Client: The target is the bacterial thiamine biosynthesis protein ThiS: MTDTITINGQPQAYSQPQTVLQLLQSLKAPVTGVAVAVNDRIIPKSHHAELQITAGDRVEIVHAVGGG

The starting antibody Fv is: VH: EVKLLESGPGLVQPSQTLSLTCTVSGFALARRGVSWVRQPPGKGLEWIAAILYLGLTDYNSALKSRLSINRDTSKSQVFLKMNSLQTEDTAIYFCTRQKFLEFTLYWGPGTMVTVSS VL: DIQMTQSPPSLSASLGDKVTITCQASQDVFGLLAWYQQKPGKAPRQLIRYASTLALGTPSRFSGSGSGRDFSFSISNVASEDIASYYCLQIFDNLTFGAGTKLEIK

Predicted structure:
């Protein structure tokens, strides 16, 4: 059962390929002012519409708001 | 344990093509991005290329016309090719892997490349 | 590519001084910026992550601040072991280092 992904440490069902951009849209997350990493590597915004998330991937979504 | 190890020719002549290999262990290359960073003697660090998981590539725009990066995930290797070498390309070349949440990089020990006639 | 303009290229300080290094990004990097220390013959060591958070083992005399495009790194009470080169690194869009700052003790 590798039909899940992890978003910010929380498992989610994953039934079909989707791009980083499509994932952000499906979560109703901002598409600007956000950084997205997949498997510990930041994905440049220029690749958000192109890079497909696959089952088993670990996704981190970080908003620019709030300090560390 | 995450490890990265660079290998390369050491000495090359101007106008030749550089071929570097990064051999990785402790992680699956299919699911991780790897970058190349270089450092000329006595100078700063310069990122030059990356290959992301799924094989997407990015290059430093100033060097892009001379670079290609590829990988063989079954051998856990990443390859960097740089054409038309000049003496200014003399540097230690490192391969790195990002660990995003810690904002840190895993580094190889680097390999020295000297471009000299 | 995101450009990181780091200044100054070198610093000469006395023991106990406070020194400040700056980096300006060519675009907003959303706080995804780290500061590295590299001593001669050694691999770089991360001191600061996420612009202002001390990495594990970083002495408290090191600090970072800034947001958007403008970031600062400071060493208070400079000590002899601080002789090194210092680099900012943005990780928002690939990896871009500042040109570095060499710190010497006079």
């Amino acid at each position: 059962m590798t039909d899940t992904i992890t978003i910010n440490g929380q498992p989610q069902a994953y039934s079909q390929p989707q791009t980083v951009l499509q994932l952000l849209q499906s979560l109703k997350a901002p598409v600007t002012g956000v950084a997205v990493a997949v498997n510990d590597r930041i994905i440049p915004k220029s690749h958000h519409a192109e890079l497909q998330i696959t089952a088993g991937d670990r996704v981190e979504i970080v908003h620019a708001v709030g300090g560390g | 344990e995450v490890k990265l190890l660079e290998s390369g020719p050491g000495l090359v002549q101007p106008s030749q093509t550089l071929s570097l290999t990064c051999t990785v262990s402790g992680f699956a290359l299919a699911r991780r991005g790897v970058s190349w960073v270089r450092q000329p003697p006595g100078k700063g660090l310069e990122w030059i290329a990356a290959i992301l998981y799924l094989g997407l590539t990015d290059y430093n725009s100033a060097l892009k016309s001379r670079l290609s990066i590829n990988r063989d995930t079954s051998k856990s290797q990443v390859f960097l090719k740089m054409n038309s070498l000049q003496t200014e390309d003399t540097a230690i070349y490192f391969c790195t892997r990002q660990k995003f949440l810690e904002f840190t990089l895993y580094w190889g020990p680097g390999t020295m490349v000297t471009v000299s006639s | 590519d995101i450009q990181m303009t780091q200044s100054p290229p070198s610093l000469s300080a006395s023991l106990g001084d406070k020194v400040t290094i700056t980096c300006q990004a060519s675009q907003d990097v959303f706080g995804l910026l780290a500061w590295y220390q590299q001593k001669p013959g050694k691999a770089p060591r991360q001191l600061i992550r996420y612009a202002s958070t001390l990495a594990l083992g970083t002495p408290s005399r090191f600090s970072g601040s800034g947001s958007g495009r403008d970031f600062s790194f400071s060493i208070s009470n400079v000590a002899s072991e601080d002789i090194a080169s210092y680099y900012c690194l943005q990780i928002f869009d690939n990896l871009t280092f500042g040109a570095g700052t060499k710190l010497e003790i006079k």

Consultant: Every structure here is predicted, and each verdict on binding is computed from the modelled interface rather than measured.

Client: Numbering each chain sequentially, what does heavy L101R do? The leucine, in CDR-H3, rests against target E60.

Consultant: It is predicted to be advantageous and becomes the baseline. Arginine still meets target E60 and adds a salt bridge and a backbone hydrogen bond to D40. Pairing with that acid probably outweighs having the positive target R58 nearby.

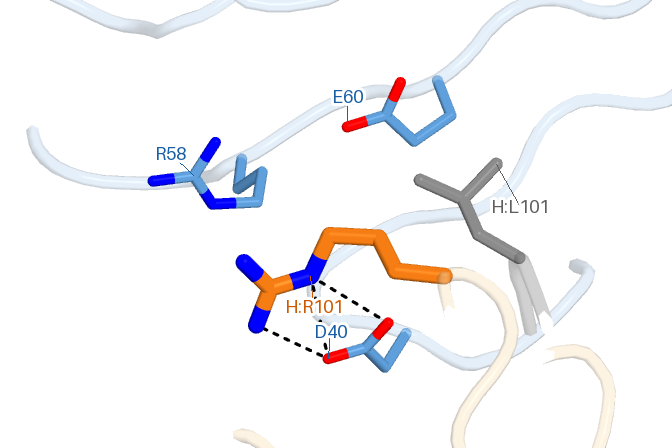
Heavy L101R beside target D40, R58 and E60, with the old side chain gray, the new one orange and target residues blue. Only one of the repeated predictions is pictured each time, with dashes for its possible hydrogen bonds; a bond that most other predictions lack is treated as absent in the text.

Client: What about heavy D58H with light F30S/I91E/D93Y? Heavy D58 hydrogen-bonds to target H47. Light F30 meets target G33 and A64, light I91 meets target I42, and light D93 grazes target P44.

Consultant: This mutant comes out far behind in the prediction. It has no reliable placement on the target, so contacts cannot tell us which substitution is responsible.

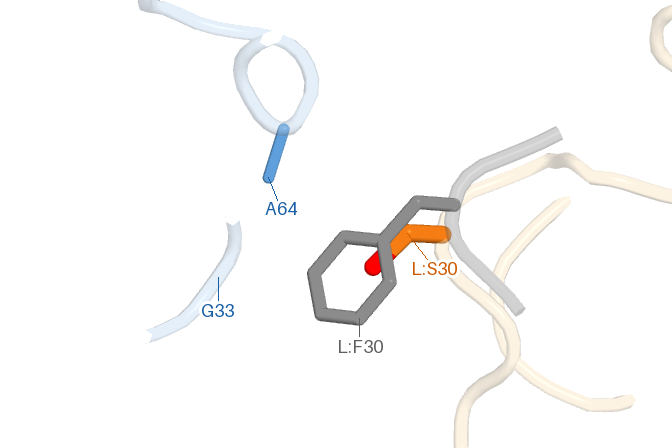
Light F30S, overlaid on the earlier pose, with target G33 and A64.

Client: And heavy R31N/R32K/D58S with light L32F? Heavy R31 forms a salt bridge with target D57, heavy R32 touches target N39, and heavy D58 bonds to target H47. Light L32 brushes target A35 and I42.

Consultant: It is predicted to bind far worse, and no dependable pose emerges. Disturbing several polar contacts together may be the cause.

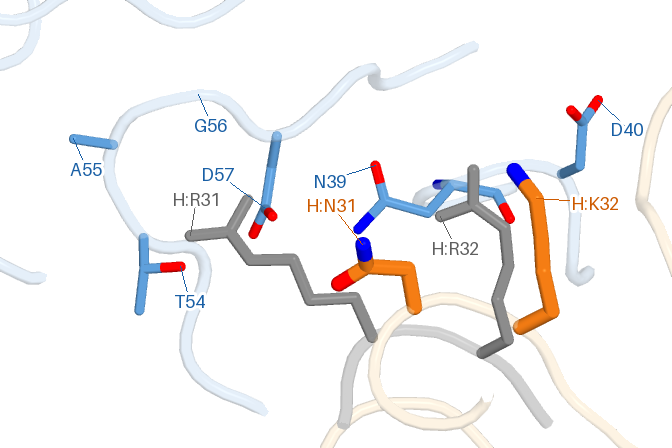
Heavy R31N/R32K, overlaid on the earlier pose, near target N39, D40 and D57.

Client: How does heavy G33S/K99F with light F30M/F92L fare? Heavy G33 has no stable contact, and heavy K99 lies against target D40. Light F30 covers target G33 and A64, and light F92 meets target A35.

Consultant: The modelled interface improves, and all four substitutions join the baseline. Heavy S33 reaches target R41, while heavy F99 stays on target D40. Light M30 additionally covers target V34, A35 and H63, whereas light L92 makes only faint contact. Flexible methionine may follow this surface better than a rigid ring, but no substitution can be credited alone.

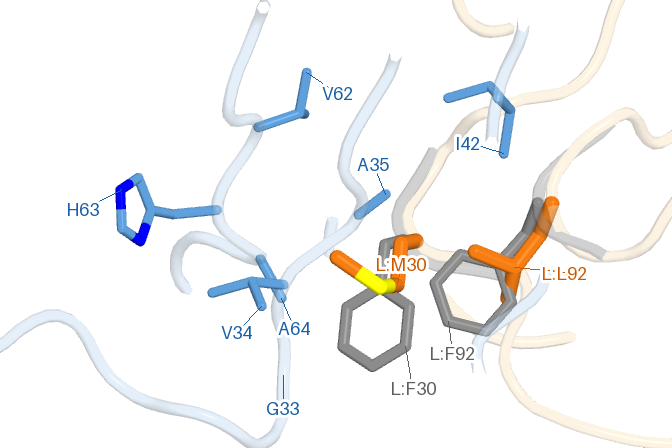
Light F30M/F92L with target G33, V34, A35, I42, H63 and A64.

Client: Heavy L54, in CDR-H2, leans on target L51. What happens with L54H?

Consultant: It is predicted to be tolerated, with no clear gain, so the baseline keeps leucine. Histidine also lies against target L51, suggesting that this contact does not strictly need an aliphatic side chain.

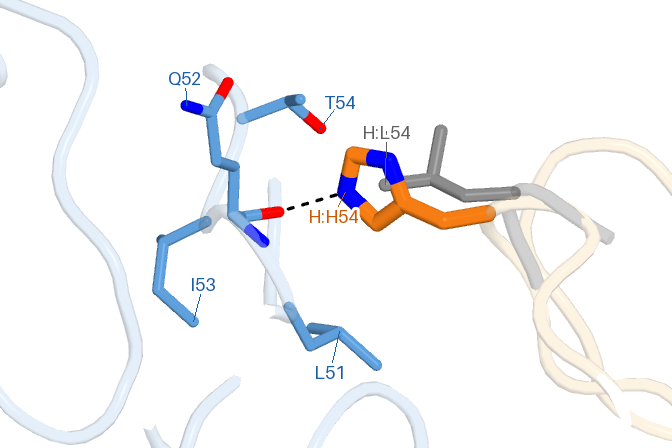
Heavy L54H beside target L51, Q52, I53 and T54.

Client: What of heavy R31K/L54D with light M30F/L92Y? Heavy R31 engages target N39 and D57, and heavy L54 touches target L51. Light M30 spans the target patch around V34 and H63, and light L92 skims target A35, I42 and P44.

Consultant: The modelled interface deteriorates sharply. Heavy K31 holds no lasting contact, heavy D54 leaves target L51, and light F30 reaches only target G33 and A64, though light Y92 settles on target A35. Lysine apparently cannot stand in for arginine here, but the other losses may matter too.

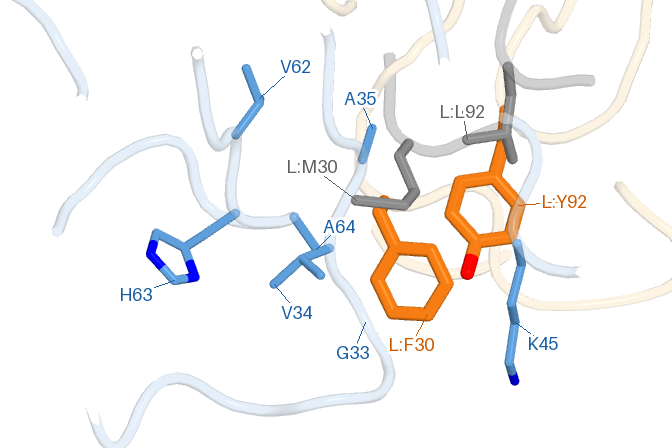
Light M30F/L92Y with target G33, V34, A35, H63 and A64.

Client: Then heavy R31A alone? That CDR-H1 arginine has a salt bridge to target D57 and a backbone hydrogen bond to target N39.

Consultant: It is predicted to be severely damaging. Alanine merely grazes target N39, the salt bridge disappears, and heavy Y53 and F100 also lose hydrogen bonds. The long, charged side chain probably anchors the surrounding loops.

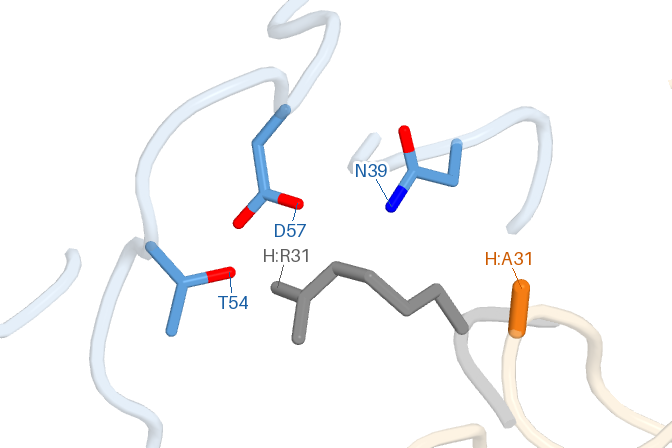
Heavy R31A with target N39, T54 and D57.

Client: Heavy Q98, in CDR-H3, lies along target R41 and hydrogen-bonds to the backbone of target I42. What does Q98S do?

Consultant: The mutant is predicted to bind much worse. Serine makes no consistent contact. Although polar, it is probably too short to reach the backbone that glutamine finds.

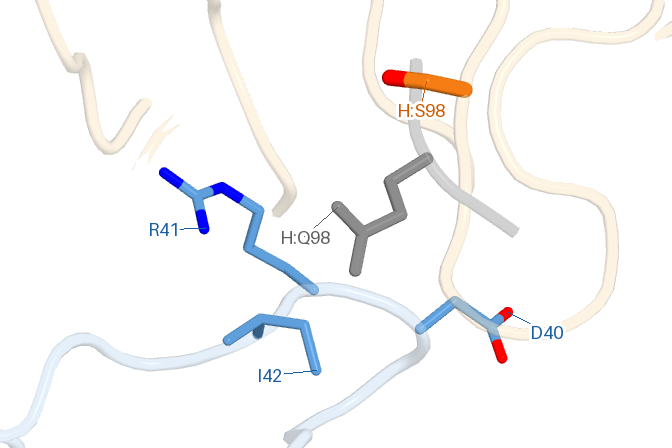
Heavy Q98S with target D40, R41 and I42.

Client: And heavy D58T? This CDR-H2 aspartate sits against target H47 and hydrogen-bonds to it.

Consultant: It falls far behind in the prediction. Threonine loses the bond and scarcely reaches target H47. A carboxylate likely suits that histidine better than a hydroxyl on a branched side chain does.

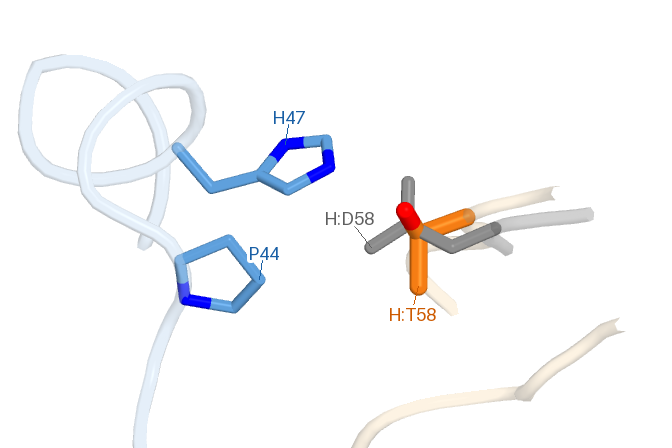
Heavy D58T with target P44 and H47.

Client: How about heavy S35T/L52V/F99H with light L92G? Heavy S35 hydrogen-bonds to target R41, heavy L52 contacts target R41 and H47, and heavy F99 meets target D40. Light L92 brushes target A35, I42 and P44.

Consultant: The combination is predicted to be very damaging. Heavy T35 loses the bond, and the other new residues make only glancing contact. Weaker support around target R41 is a plausible cause, though the effects cannot be separated.

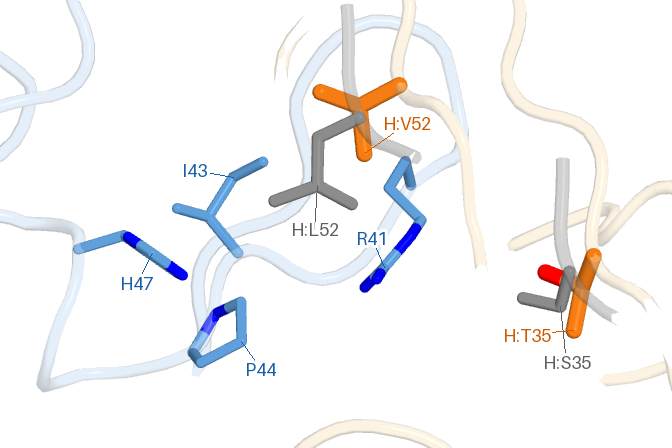
Heavy S35T/L52V with target R41, I43, P44 and H47.

Client: What does heavy L54I do, where leucine touches target L51?

Consultant: It is predicted to bind worse. Isoleucine keeps that contact, but heavy R31 and Y53 lose hydrogen bonds and heavy R101 loses its salt bridge. Since histidine is tolerated, branching close to the backbone may be the trouble, perhaps by shifting the loop.

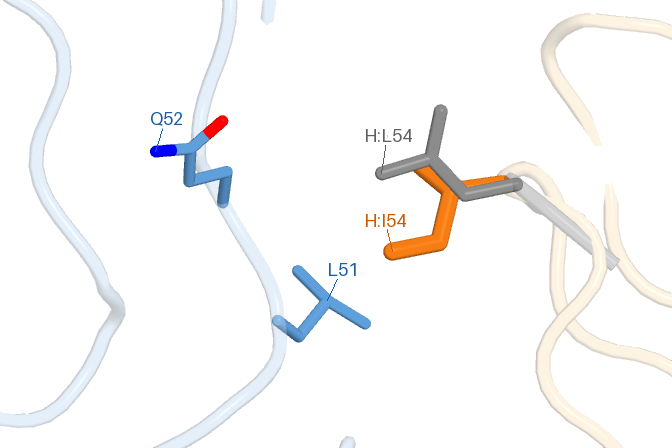
Heavy L54I beside target L51 and Q52.

Client: Heavy A50, in CDR-H2, only just reaches target R41. What about A50Q?

Consultant: The modelled interface deteriorates. Glutamine gains a hydrogen bond to target R41, but light N94 loses its own. The new bond seems to displace an existing partner instead of adding support.

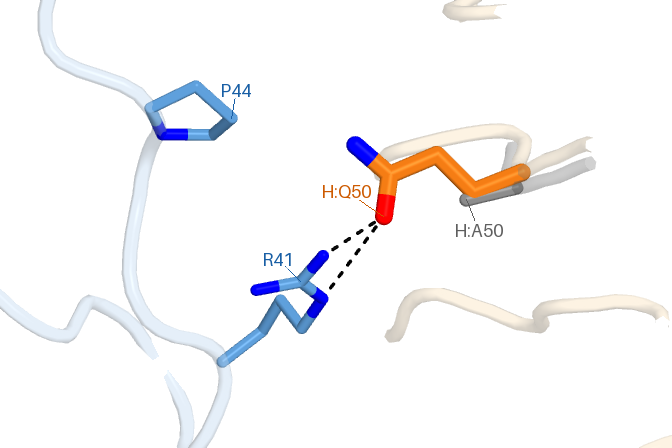
Heavy A50Q with target R41 and P44.

Client: And heavy Y53P? The CDR-H2 tyrosine contacts target V38 and L51 and hydrogen-bonds to the backbone of target Q52.

Consultant: It comes out ahead in the prediction and becomes the baseline. Proline nestles against target I43 and L51. Heavy S33 now hydrogen-bonds to target R41, and heavy R97 to the backbone of target N39. The compact, rigid ring may suit this hydrophobic spot and let neighbouring loops settle closer.

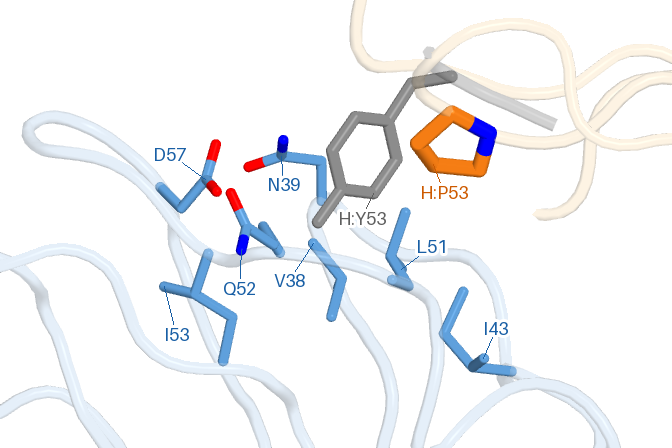
Heavy Y53P with target V38, N39, I43, L51 and Q52.

Client: What happens with heavy R31K/L52D/D58E/R101G? Heavy R31 and R101 form salt bridges with target D57 and D40, respectively. Heavy L52 rests on target R41 and H47, and heavy D58 bonds to that histidine.

Consultant: It is predicted to bind far worse, with no trustworthy pose. Several polar anchors change together, which may explain the result without singling one out.

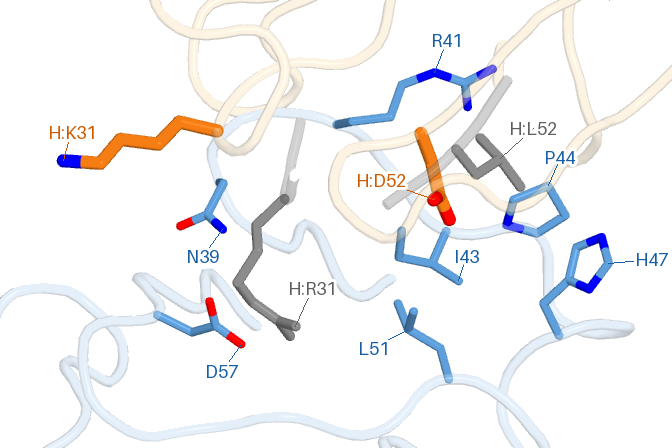
Heavy R31K/L52D, overlaid on the earlier pose, with target N39, R41, H47 and D57.

Client: And heavy R32H/D58V/R97S/F100K? Heavy R32 grazes target N39, heavy R97 bonds to its backbone, and heavy D58 bonds to target H47. Heavy F100 lies among target A37, I42, E60 and V62, with its backbone bonded to target D40.

Consultant: This mutant lands far behind in the prediction and cannot be placed with confidence. Lysine on a largely hydrophobic patch could contribute, as could removing the aspartate.

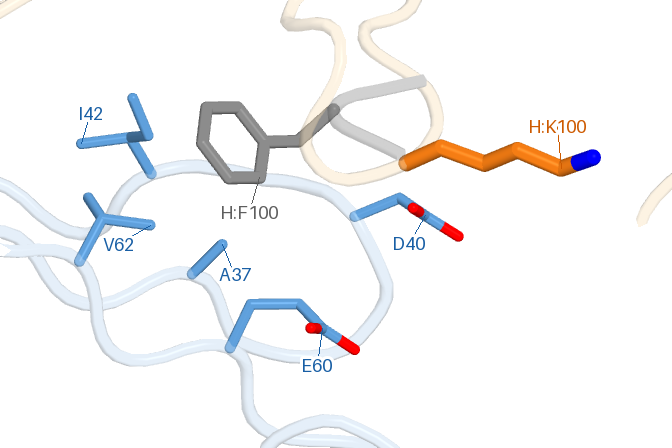
Heavy F100K, overlaid on the earlier pose, with target A37, D40, I42, E60 and V62.

Client: What of heavy L54P with light L32I/S52D/N94Y? Heavy L54 meets target L51, light L32 meets target I42, light S52 has no regular partner, and light N94 hydrogen-bonds to target R41.

Consultant: The modelled interface deteriorates greatly. Light I32 stays on target I42 and light D52 remains unengaged, but heavy P54 leaves target L51. Light Y94 turns to target P44 and S46, and heavy S33 also loses its bond to target R41. The new contacts apparently do not repay those losses.

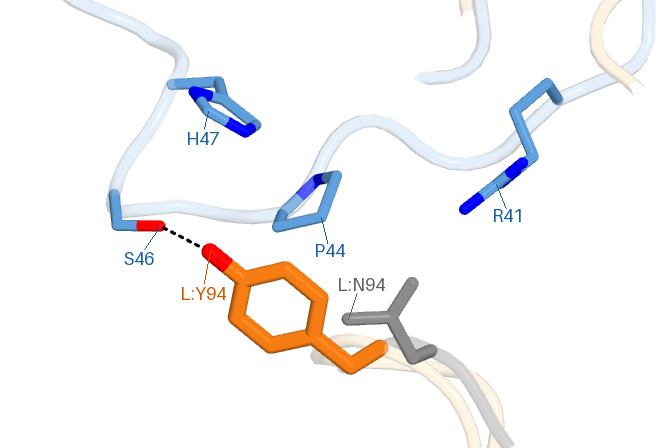
Light N94Y with target R41, P44, S46 and H47.

Client: What does light S52P do? That CDR-L2 serine has no persistent target contact.

Consultant: It is predicted to be tolerated, and the baseline stays as it is. Proline is equally unengaged, which probably explains why so little changes.

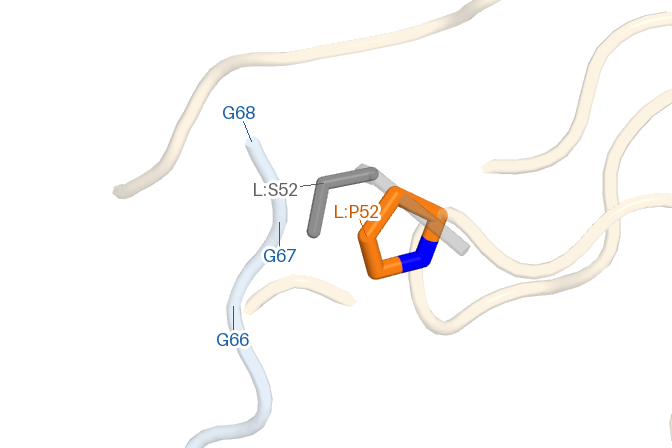
Light S52P with target G66, G67 and G68.

Client: How does heavy S35T/A50G/L56P with light N94D fare? Heavy S35 and A50 skim target R41, and light N94 bonds to it. Heavy L56 covers target H47, E50 and L51.

Consultant: It is predicted to be strongly damaging. Light D94 only brushes target P44, despite a charge that might suit target R41, and heavy S33 loses its bond to that arginine. Heavy P56 and L54 both lack contact with target L51. Disruption at both sites probably contributes.

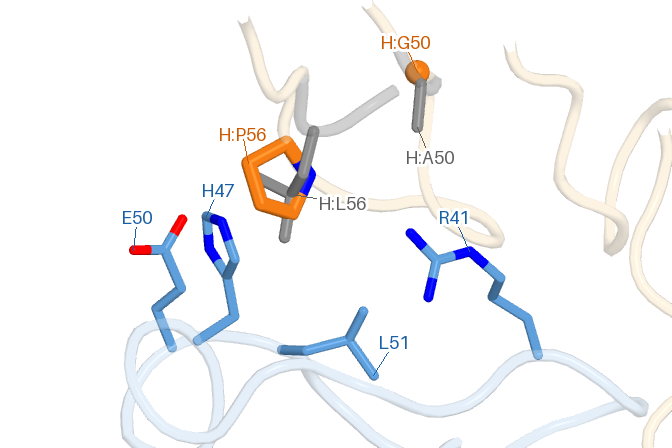
Heavy A50G/L56P with target R41, H47, E50 and L51.

Client: Which design is best overall?

Consultant: The one carrying heavy G33S/Y53P/K99F/L101R and light F30M/F92L. It is predicted to bind far better than the start, with a confidently modelled interface: VH: EVKLLESGPGLVQPSQTLSLTCTVSGFALARRSVSWVRQPPGKGLEWIAAILPLGLTDYNSALKSRLSINRDTSKSQVFLKMNSLQTEDTAIYFCTRQFFREFTLYWGPGTMVTVSS VL: DIQMTQSPPSLSASLGDKVTITCQASQDVMGLLAWYQQKPGKAPRQLIRYASTLALGTPSRFSGSGSGRDFSFSISNVASEDIASYYCLQILDNLTFGAGTKLEIK

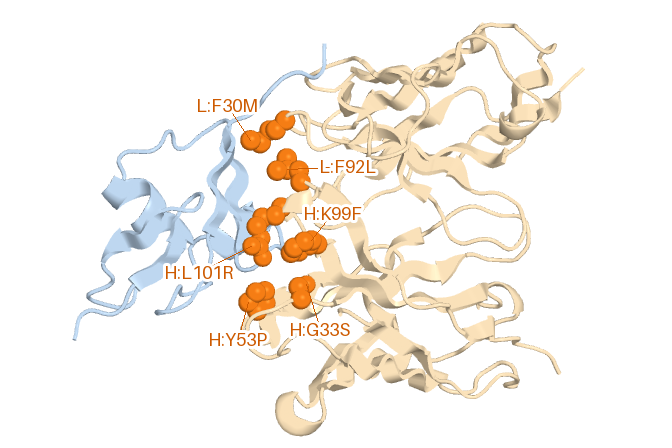
The final complex, with the target pale blue, the binder pale orange and side chains that differ from the start as orange spheres.

Client: So what does this target want from a binder?

Consultant: The predictions favor polar side chains with the reach and shape to meet specific partners. Single substitutions support arginine at heavy 31 for target D57, arginine at heavy 101 for target D40, glutamine at heavy 98 for the target I42 backbone, and aspartate at heavy 58 for target H47.

Around these, they favor nonpolar packing: proline at heavy 53 against target I43 and L51, flanked by leucines at heavy 52, 54 and 56, with histidine acceptable at heavy 54. Heavy F100 and light M30 cover the target's strands, while heavy S33 and light N94 hydrogen-bond to target R41. Evidence for these four, and for heavy L52 and L56, comes only from contacts and combined mutants.

The predictions argue against replacing the polar anchors with small neutral residues, putting isoleucine at heavy 54, or giving target R41 a new partner at the cost of an existing one.